The binder covers a patch of the Laceyella sterol carrier protein where helices meet a β-sheet. The helical side offers mostly nonpolar side chains, including methionine, valine, isoleucine and leucine. The sheet side offers accessible backbone, lysines and other polar residues. The binder is a nanobody (VHH).

Target: MELIRIFTSMAEKINQDPTGISHLNDVYQLEVTSGIYQVRFADGQAEWAEGNKWEPTCSLQIKDEDLLKLVTGKLGATTAVMMGKLKVKGSIEAALRLQKVLKHYAS

Starting nanobody: DVQLVESGGGLVQAGGSLRLSCAASGFTLSRYWYYWGRQAPGKGREWVSGIVTIEGIPAYASSVKGRFTISRDNAKNTLYLQMNNLKPEDTALYYCAKIEFGPLWERTYWGQGTQVTVSS

The two are predicted to dock like this:
Amino acid sequence: MELIRIFTSMAEKINQDPTGISHLNDVYQLEVTSGIYQVRFADGQAEWAEGNKWEPTCSLQIKDEDLLKLVTGKLGATTAVMMGKLKVKGSIEAALRLQKVLKHYAS
Amino acid sequence: DVQLVESGGGLVQAGGSLRLSCAASGFTLSRYWYYWGRQAPGKGREWVSGIVTIEGIPAYASSVKGRFTISRDNAKNTLYLQMNNLKPEDTALYYCAKIEFGPLWERTYWGQGTQVTVSS
Repeated sequence: MELIRIFTSMAEKINQDPTGISHLNDVYQLEVTSGIYQVRFADGQAEWAEGNKWEPTCSLQIKDEDLLKLVTGKLGATTAVMMGKLKVKGSIEAALRLQKVLKHYAS
Repeated sequence: DVQLVESGGGLVQAGGSLRLSCAASGFTLSRYWYYWGRQAPGKGREWVSGIVTIEGIPAYASSVKGRFTISRDNAKNTLYLQMNNLKPEDTALYYCAKIEFGPLWERTYWGQGTQVTVSS
């Protein structure tokens, strides 16, 4: 429930001012404690879905609580990878682009 | 085969300094992330410090911030850890680690380690 609220709120925030994603064409698969979600940045729009609707550019494994810390800035993404709290499959460059998006829209 | 070889450990008095080296044989550093970890007697592994290639900004565990400095020499494929103002609680086996990213889930490789012992 809390993650879905965050995805919805973040997508709405990004779509009101998509300058931070206007150049992206990425699909992030989030494999978290509560399920599998995807976030897509394409055509200047942010979307999210449950499950595996799109072919992922990058897959991320992280616990729900650690994802919340990442989104709120309480846990650094690079530190999370080095500590084993965040696992990455596929494009590390895409994962770093996601980090930049989160920093751009942090508030 | 990529190998990680740590050196520079030893016995030192509290307040002293040591410089650790991690020589990586093989490939370009731009594909891999390297970091230092340590394991104290009777405890689990603890991340100490790392550098990411994109920003080049070092990061440190709170317990060593201000005392340890990580650096790298890309031409020599070597990662360094300068340890100053050492404390008995810094006593541990220090190892460097490499994270390999790619189309599969990431894999972490680490060396055999170099012992650091800090006497009071």

Every structure and outcome here comes from computational prediction, and none has been tested by experiment. Numbering runs sequentially along each chain and follows no antibody scheme.

At the start, nanobody residues W33 and Y35 (CDR1), W47 (framework), V52 and I54 (CDR2), and I99 and F101 (CDR3) lie against the helical side. G102, W105 and E106 of CDR3 follow the sheet and an adjoining loop. Each step modifies the current lead, initially this starting design.

## Step 1: positions 54 and 103

I54F+P103M, in CDR2 and CDR3, weakens predicted binding. In the lead, I54 rests on target L96, while P103 only grazes target K89 and G90. The variant cannot be placed reliably, so its contacts are unknown. The phenyl ring may fit poorly, or CDR3 may miss the stiffness of proline.

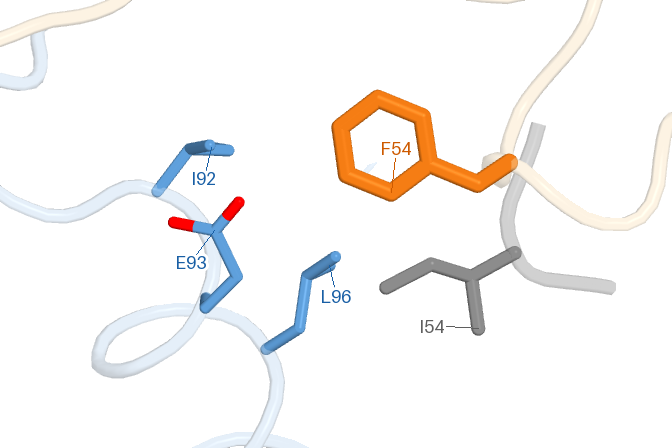
I54F overlaid on the lead's pose near target I92, E93 and L96, with the old side chain gray, the new one orange and target residues blue. Dashes in these pictures mark polar contacts in a single prediction; a bond that most other predictions lack is treated as absent in the text.

## Step 2: position 101

With F101P, predicted binding is much weaker. The F101 ring sits against target V81, V88 and I92, a hydrophobic cluster spanning helices and sheet. The proline variant has no dependable binding geometry. Proline probably cannot fill this space, and it may also distort CDR3.

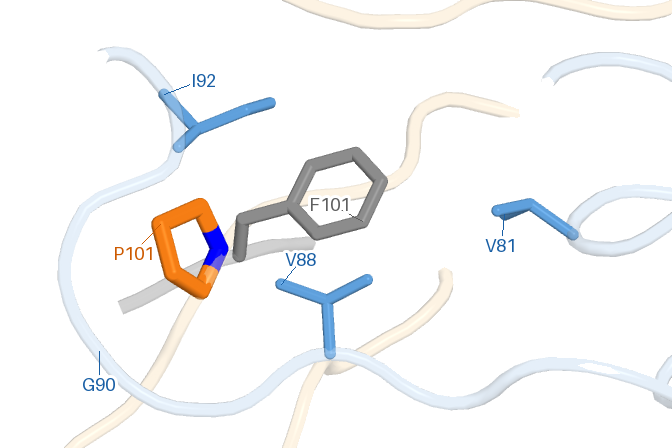
F101P beside target V81, V88, G90 and I92.

## Step 3: positions 33 and 105

Predicted binding weakens sharply with W33S+W105S. W33 covers target T78, V81, I92 and L96 on the helices, and W105 lies across target E31, S59, L60, Q61, K87, V88 and K89 on the sheet. With serines, the model finds no convincing complex. Lost aromatic surface is the likely cause, though the share of each ring is unknown.

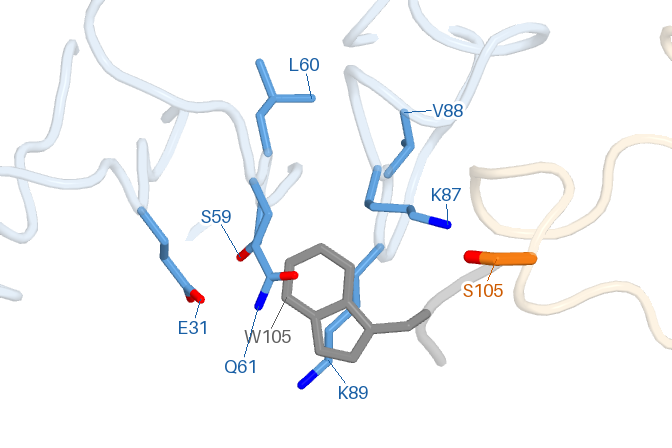
W105S overlaid on the lead's pose, with target E31, S59 to Q61 and K87 to K89.

## Step 4: position 104

L104Y strengthens predicted binding, and this variant becomes the current lead. At this CDR3 position, leucine and tyrosine both merely brush target V88, K89 and G90, so the contacts do not explain the gain.

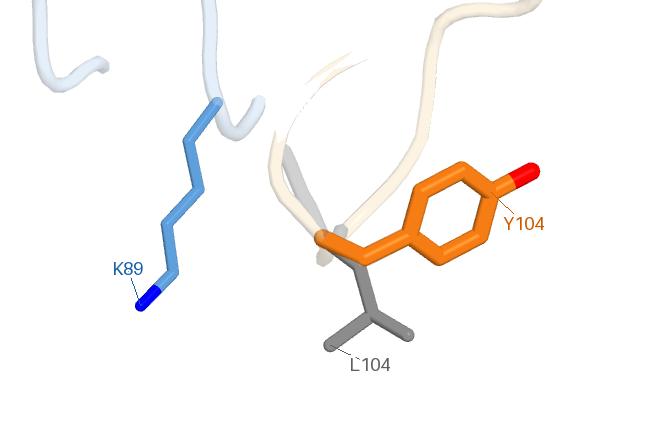
L104Y next to target K89.

## Step 5: position 105

W105I makes predicted binding much weaker. The lead's broad contact with the target's sheet gives way to an uncertain placement. Because isoleucine is also nonpolar, this single substitution suggests that hydrophobicity is not enough: a short, branched side chain cannot span the strands as a flat indole ring does.

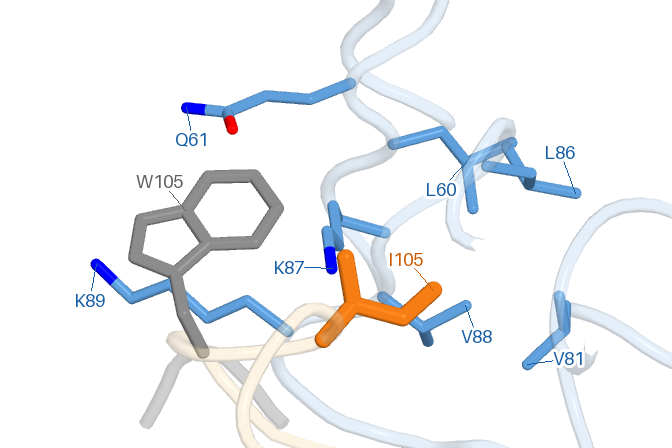
W105I superimposed on the lead's pose, near target L60, Q61, V81 and L86 to K89.

## Step 6: positions 30 and 104

For S30N+Y104R, predicted binding is weaker. Neither serine nor asparagine at CDR1 position 30 keeps contact with the target, and R104 skims target V88, K89 and G90 as tyrosine does. A positive charge near K89 could be unfavorable, but the contacts reveal no cause, and S30N may contribute.

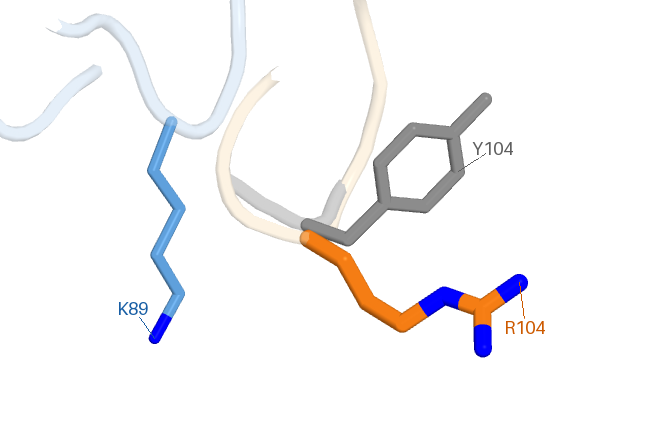
Y104R next to target K89.

## Step 7: positions 101 and 102

F101Y+G102I greatly weakens predicted binding. In the lead, F101 occupies the hydrophobic cluster, and the backbone of G102 hydrogen-bonds to that of target G90. The variant's position on the target is unresolved. A hydroxyl may be costly among nonpolar residues, and isoleucine may prevent the close backbone approach that glycine allows.

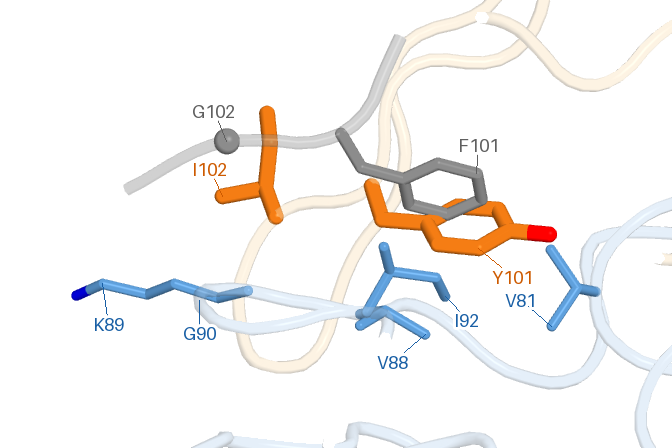
F101Y+G102I overlaid on the lead's pose, with target V81, V88, K89, G90 and I92.

## Step 8: positions 102 and 105

Much weaker predicted binding follows G102T+W105Y. The pair alters both the glycine bonded to target G90 and the tryptophan on the sheet, and no trustworthy complex emerges. Tyrosine offers less surface than tryptophan, while threonine restricts the backbone more than glycine. Either could be responsible.

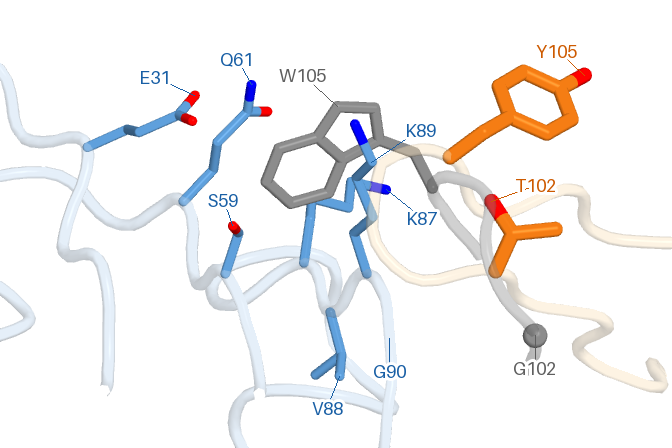
G102T+W105Y laid over the lead's pose, with target E31, S59, Q61 and K87 to G90.

## Step 9: positions 103 and 105

P103R+W105Y leaves predicted binding far weaker. P103 touches target K89 and G90 only lightly, whereas W105 makes extensive contact, and the variant cannot be positioned with confidence. W105Y is shared with step 8, which makes it a suspect, although neither step isolates it.

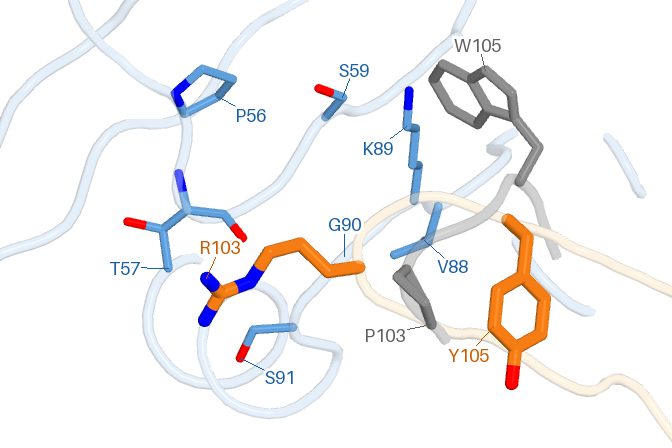
P103R+W105Y overlaid on the lead's pose, with target P56, T57, S59 and V88 to S91.

## Step 10: positions 53 and 108

With T53S+T108R, predicted binding is stronger, and both substitutions join Y104 in the current lead. CDR2 position 53 has no lasting target contact before or after. T108 in CDR3 has none either, but R108 hydrogen-bonds to the backbone of target V81 and M82. Arginine's long side chain suits donating hydrogen bonds to backbone carbonyls. This plausibly explains the gain, though a contribution from T53S cannot be excluded.

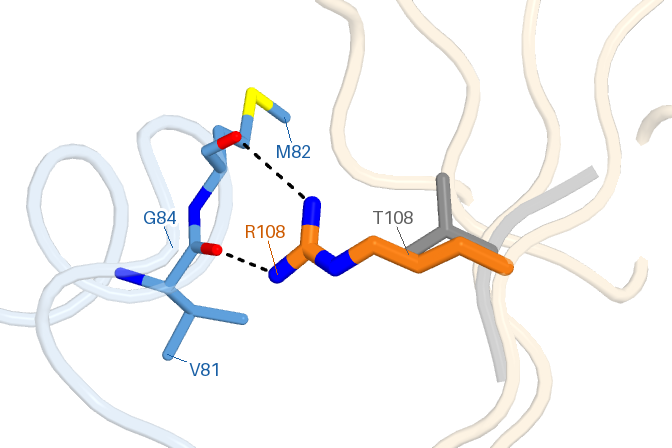
T108R with target V81, M82 and G84.

## Step 11: positions 105 and 106

Predicted binding is far weaker for W105G+E106Q. In the lead, E106 lies against target K87 and hydrogen-bonds to the backbone of target V88, right beside W105. The model gives no reliable arrangement for the variant. Removing the indole is probably costly, and losing the negative charge near K87 may add to that cost.

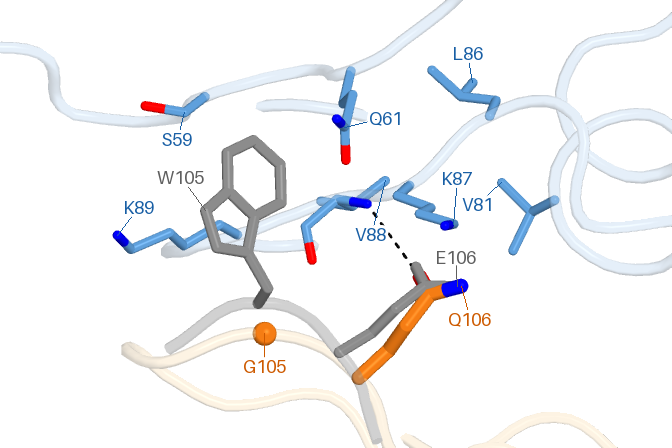
W105G+E106Q with target S59, Q61, V81 and L86 to K89.

## Step 12: positions 33 and 103

W33Q+P103W weakens predicted binding by a wide margin. W33 in this lead reaches target M82 as well as T78, V81, I92 and L96, while P103 remains peripheral. The variant's contacts cannot be read with confidence. Polar glutamine seems a poor match for that largely nonpolar surface, and a bulky residue at 103 could disturb the loop.

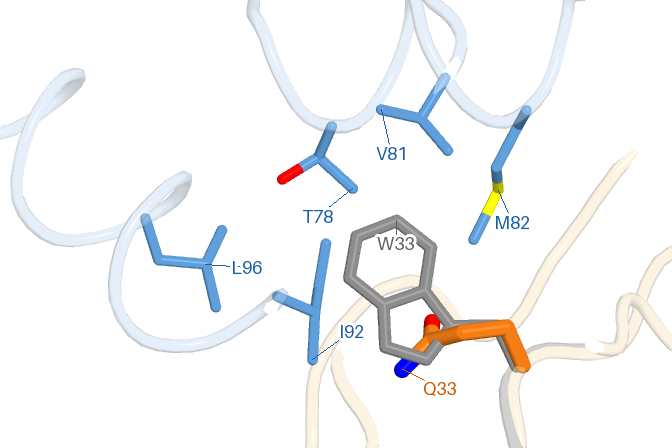
W33Q superimposed on the lead's pose, with target T78, V81, M82, I92 and L96.

## Step 13: positions 50 and 99

G50A+I99Q gives much weaker predicted binding. In this lead, G50 of CDR2 just grazes target M82, and I99 lightly touches target V81 and M82. The variant has no well-defined placement. Such light contacts do not readily explain so large a loss, although an added methyl group or a polar amide may be hard to accommodate around M82.

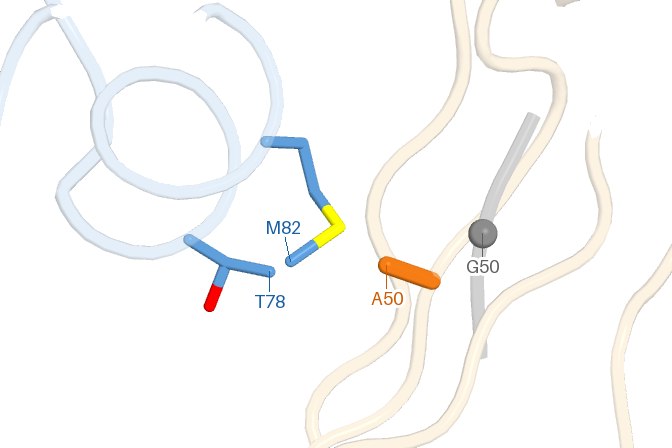
G50A near target T78 and M82.

## Step 14: positions 101 and 104

Under F101W+Y104F, predicted binding becomes much weaker. W101 still meets target V81, V88 and I92, and F104 keeps the faint contact with target V88, K89 and G90. The unchanged partners leave the loss unexplained. The larger ring at 101 may fit less well, or the hydroxyl of Y104 may matter.

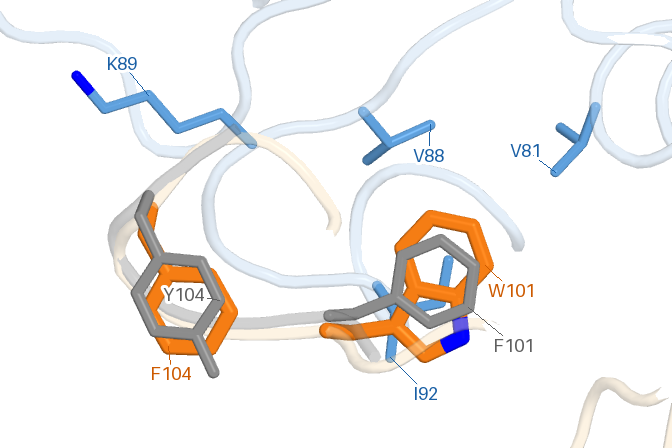
F101W+Y104F with target V81, V88, K89 and I92.

## Step 15: positions 34 and 106

Y34M+E106D makes predicted binding much stronger, and the current lead takes on both substitutions. M34 in CDR1 only brushes target M82, as tyrosine does. D106 keeps the contact with target K87 and the hydrogen bonds to the V88 backbone. Elsewhere, nanobody V52 loses its contact with target T78.

No new contact accounts for the gain. The shorter aspartate may hold the same interactions with less flexibility, or methionine may help the nanobody's loops settle. The two effects are not separated.

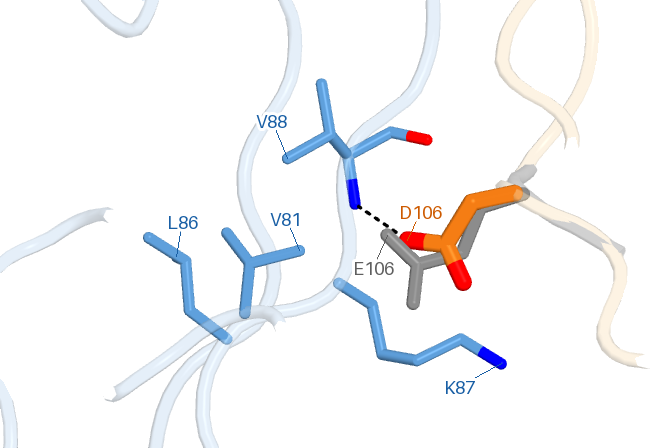
E106D with target V81, L86, K87 and V88.

## Step 16: positions 102 and 105

G102T+W105G sharply weakens predicted binding. T102 loses the backbone hydrogen bond to target G90, and G105 retains only a faint touch on target V88 and K89. Other nanobody residues lose contacts too: W33 with target I92, F101 with target V88, and D106 with target K87. Nanobody P103 now bonds to the G90 backbone and V52 returns to target T78, but these do not compensate. The pattern suggests a shift across the interface.

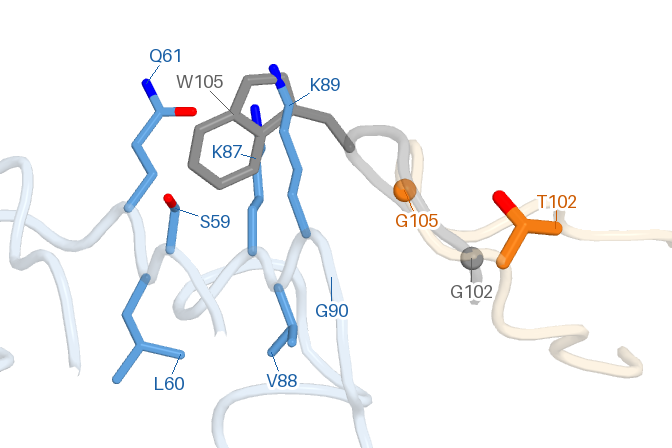
G102T+W105G with target S59 to Q61 and K87 to G90.

## Step 17: position 105

Predicted binding is weaker with W105F. Phenylalanine preserves contact with target S59, L60, Q61, K87, V88 and K89, but no longer reaches E31. The smaller ring appears to do much of tryptophan's job, though not all of it, and the lead keeps W105.

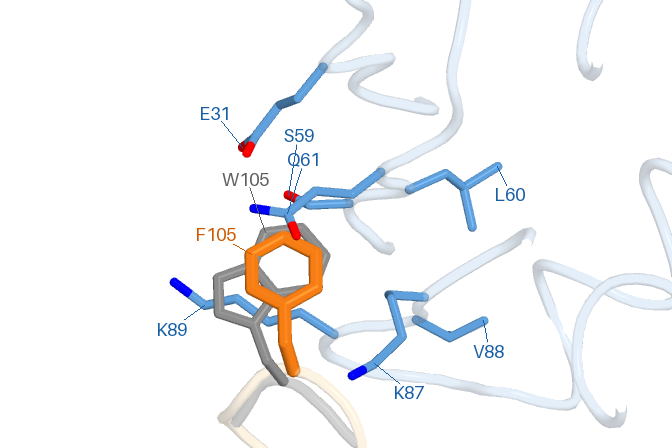
W105F with target E31, S59 to Q61 and K87 to K89.

## The resulting design

The best design is the lead from step 15, carrying Y34M+T53S+L104Y+E106D+T108R. Its predicted binding is much stronger than that of the start, and its interface is modelled with confidence.

Final nanobody: DVQLVESGGGLVQAGGSLRLSCAASGFTLSRYWMYWGRQAPGKGREWVSGIVSIEGIPAYASSVKGRFTISRDNAKNTLYLQMNNLKPEDTALYYCAKIEFGPYWDRRYWGQGTQVTVSS

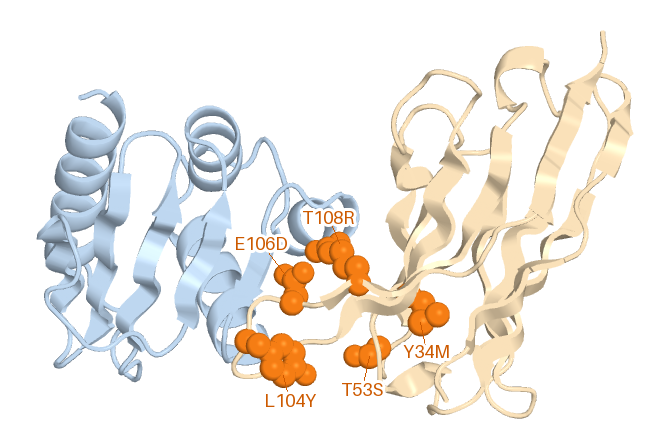
The whole final complex, with the target pale blue, the nanobody pale orange and side chains that differ from the start as orange spheres.

## What this target wants from a binder

On the helical side, the predictions favor aromatic and nonpolar side chains. Nanobody W33 covers target T78, V81, M82, I92 and L96, W47 (never varied) meets target T79, M82 and M83, and I99 rests on M82. Phenylalanine at 101 suits the target's V81, V88 and I92 cluster.

On the sheet side, they favor tryptophan at nanobody position 105, flanked by backbone hydrogen bonds from G102 to target G90 and from an acidic residue at 106 to target V88. Tyrosine is preferred to leucine at 104. D106, beside target K87, and R108, which reaches the backbone of target V81 and M82, each belong to a favored pair, with M34 and S53 respectively.

The predictions argue against shrinking W105 or placing proline at 101. On the less direct evidence of paired substitutions, they also disfavor polar residues at 33 and 99, larger rings at 101, side chains in place of G50 and G102, and replacing P103.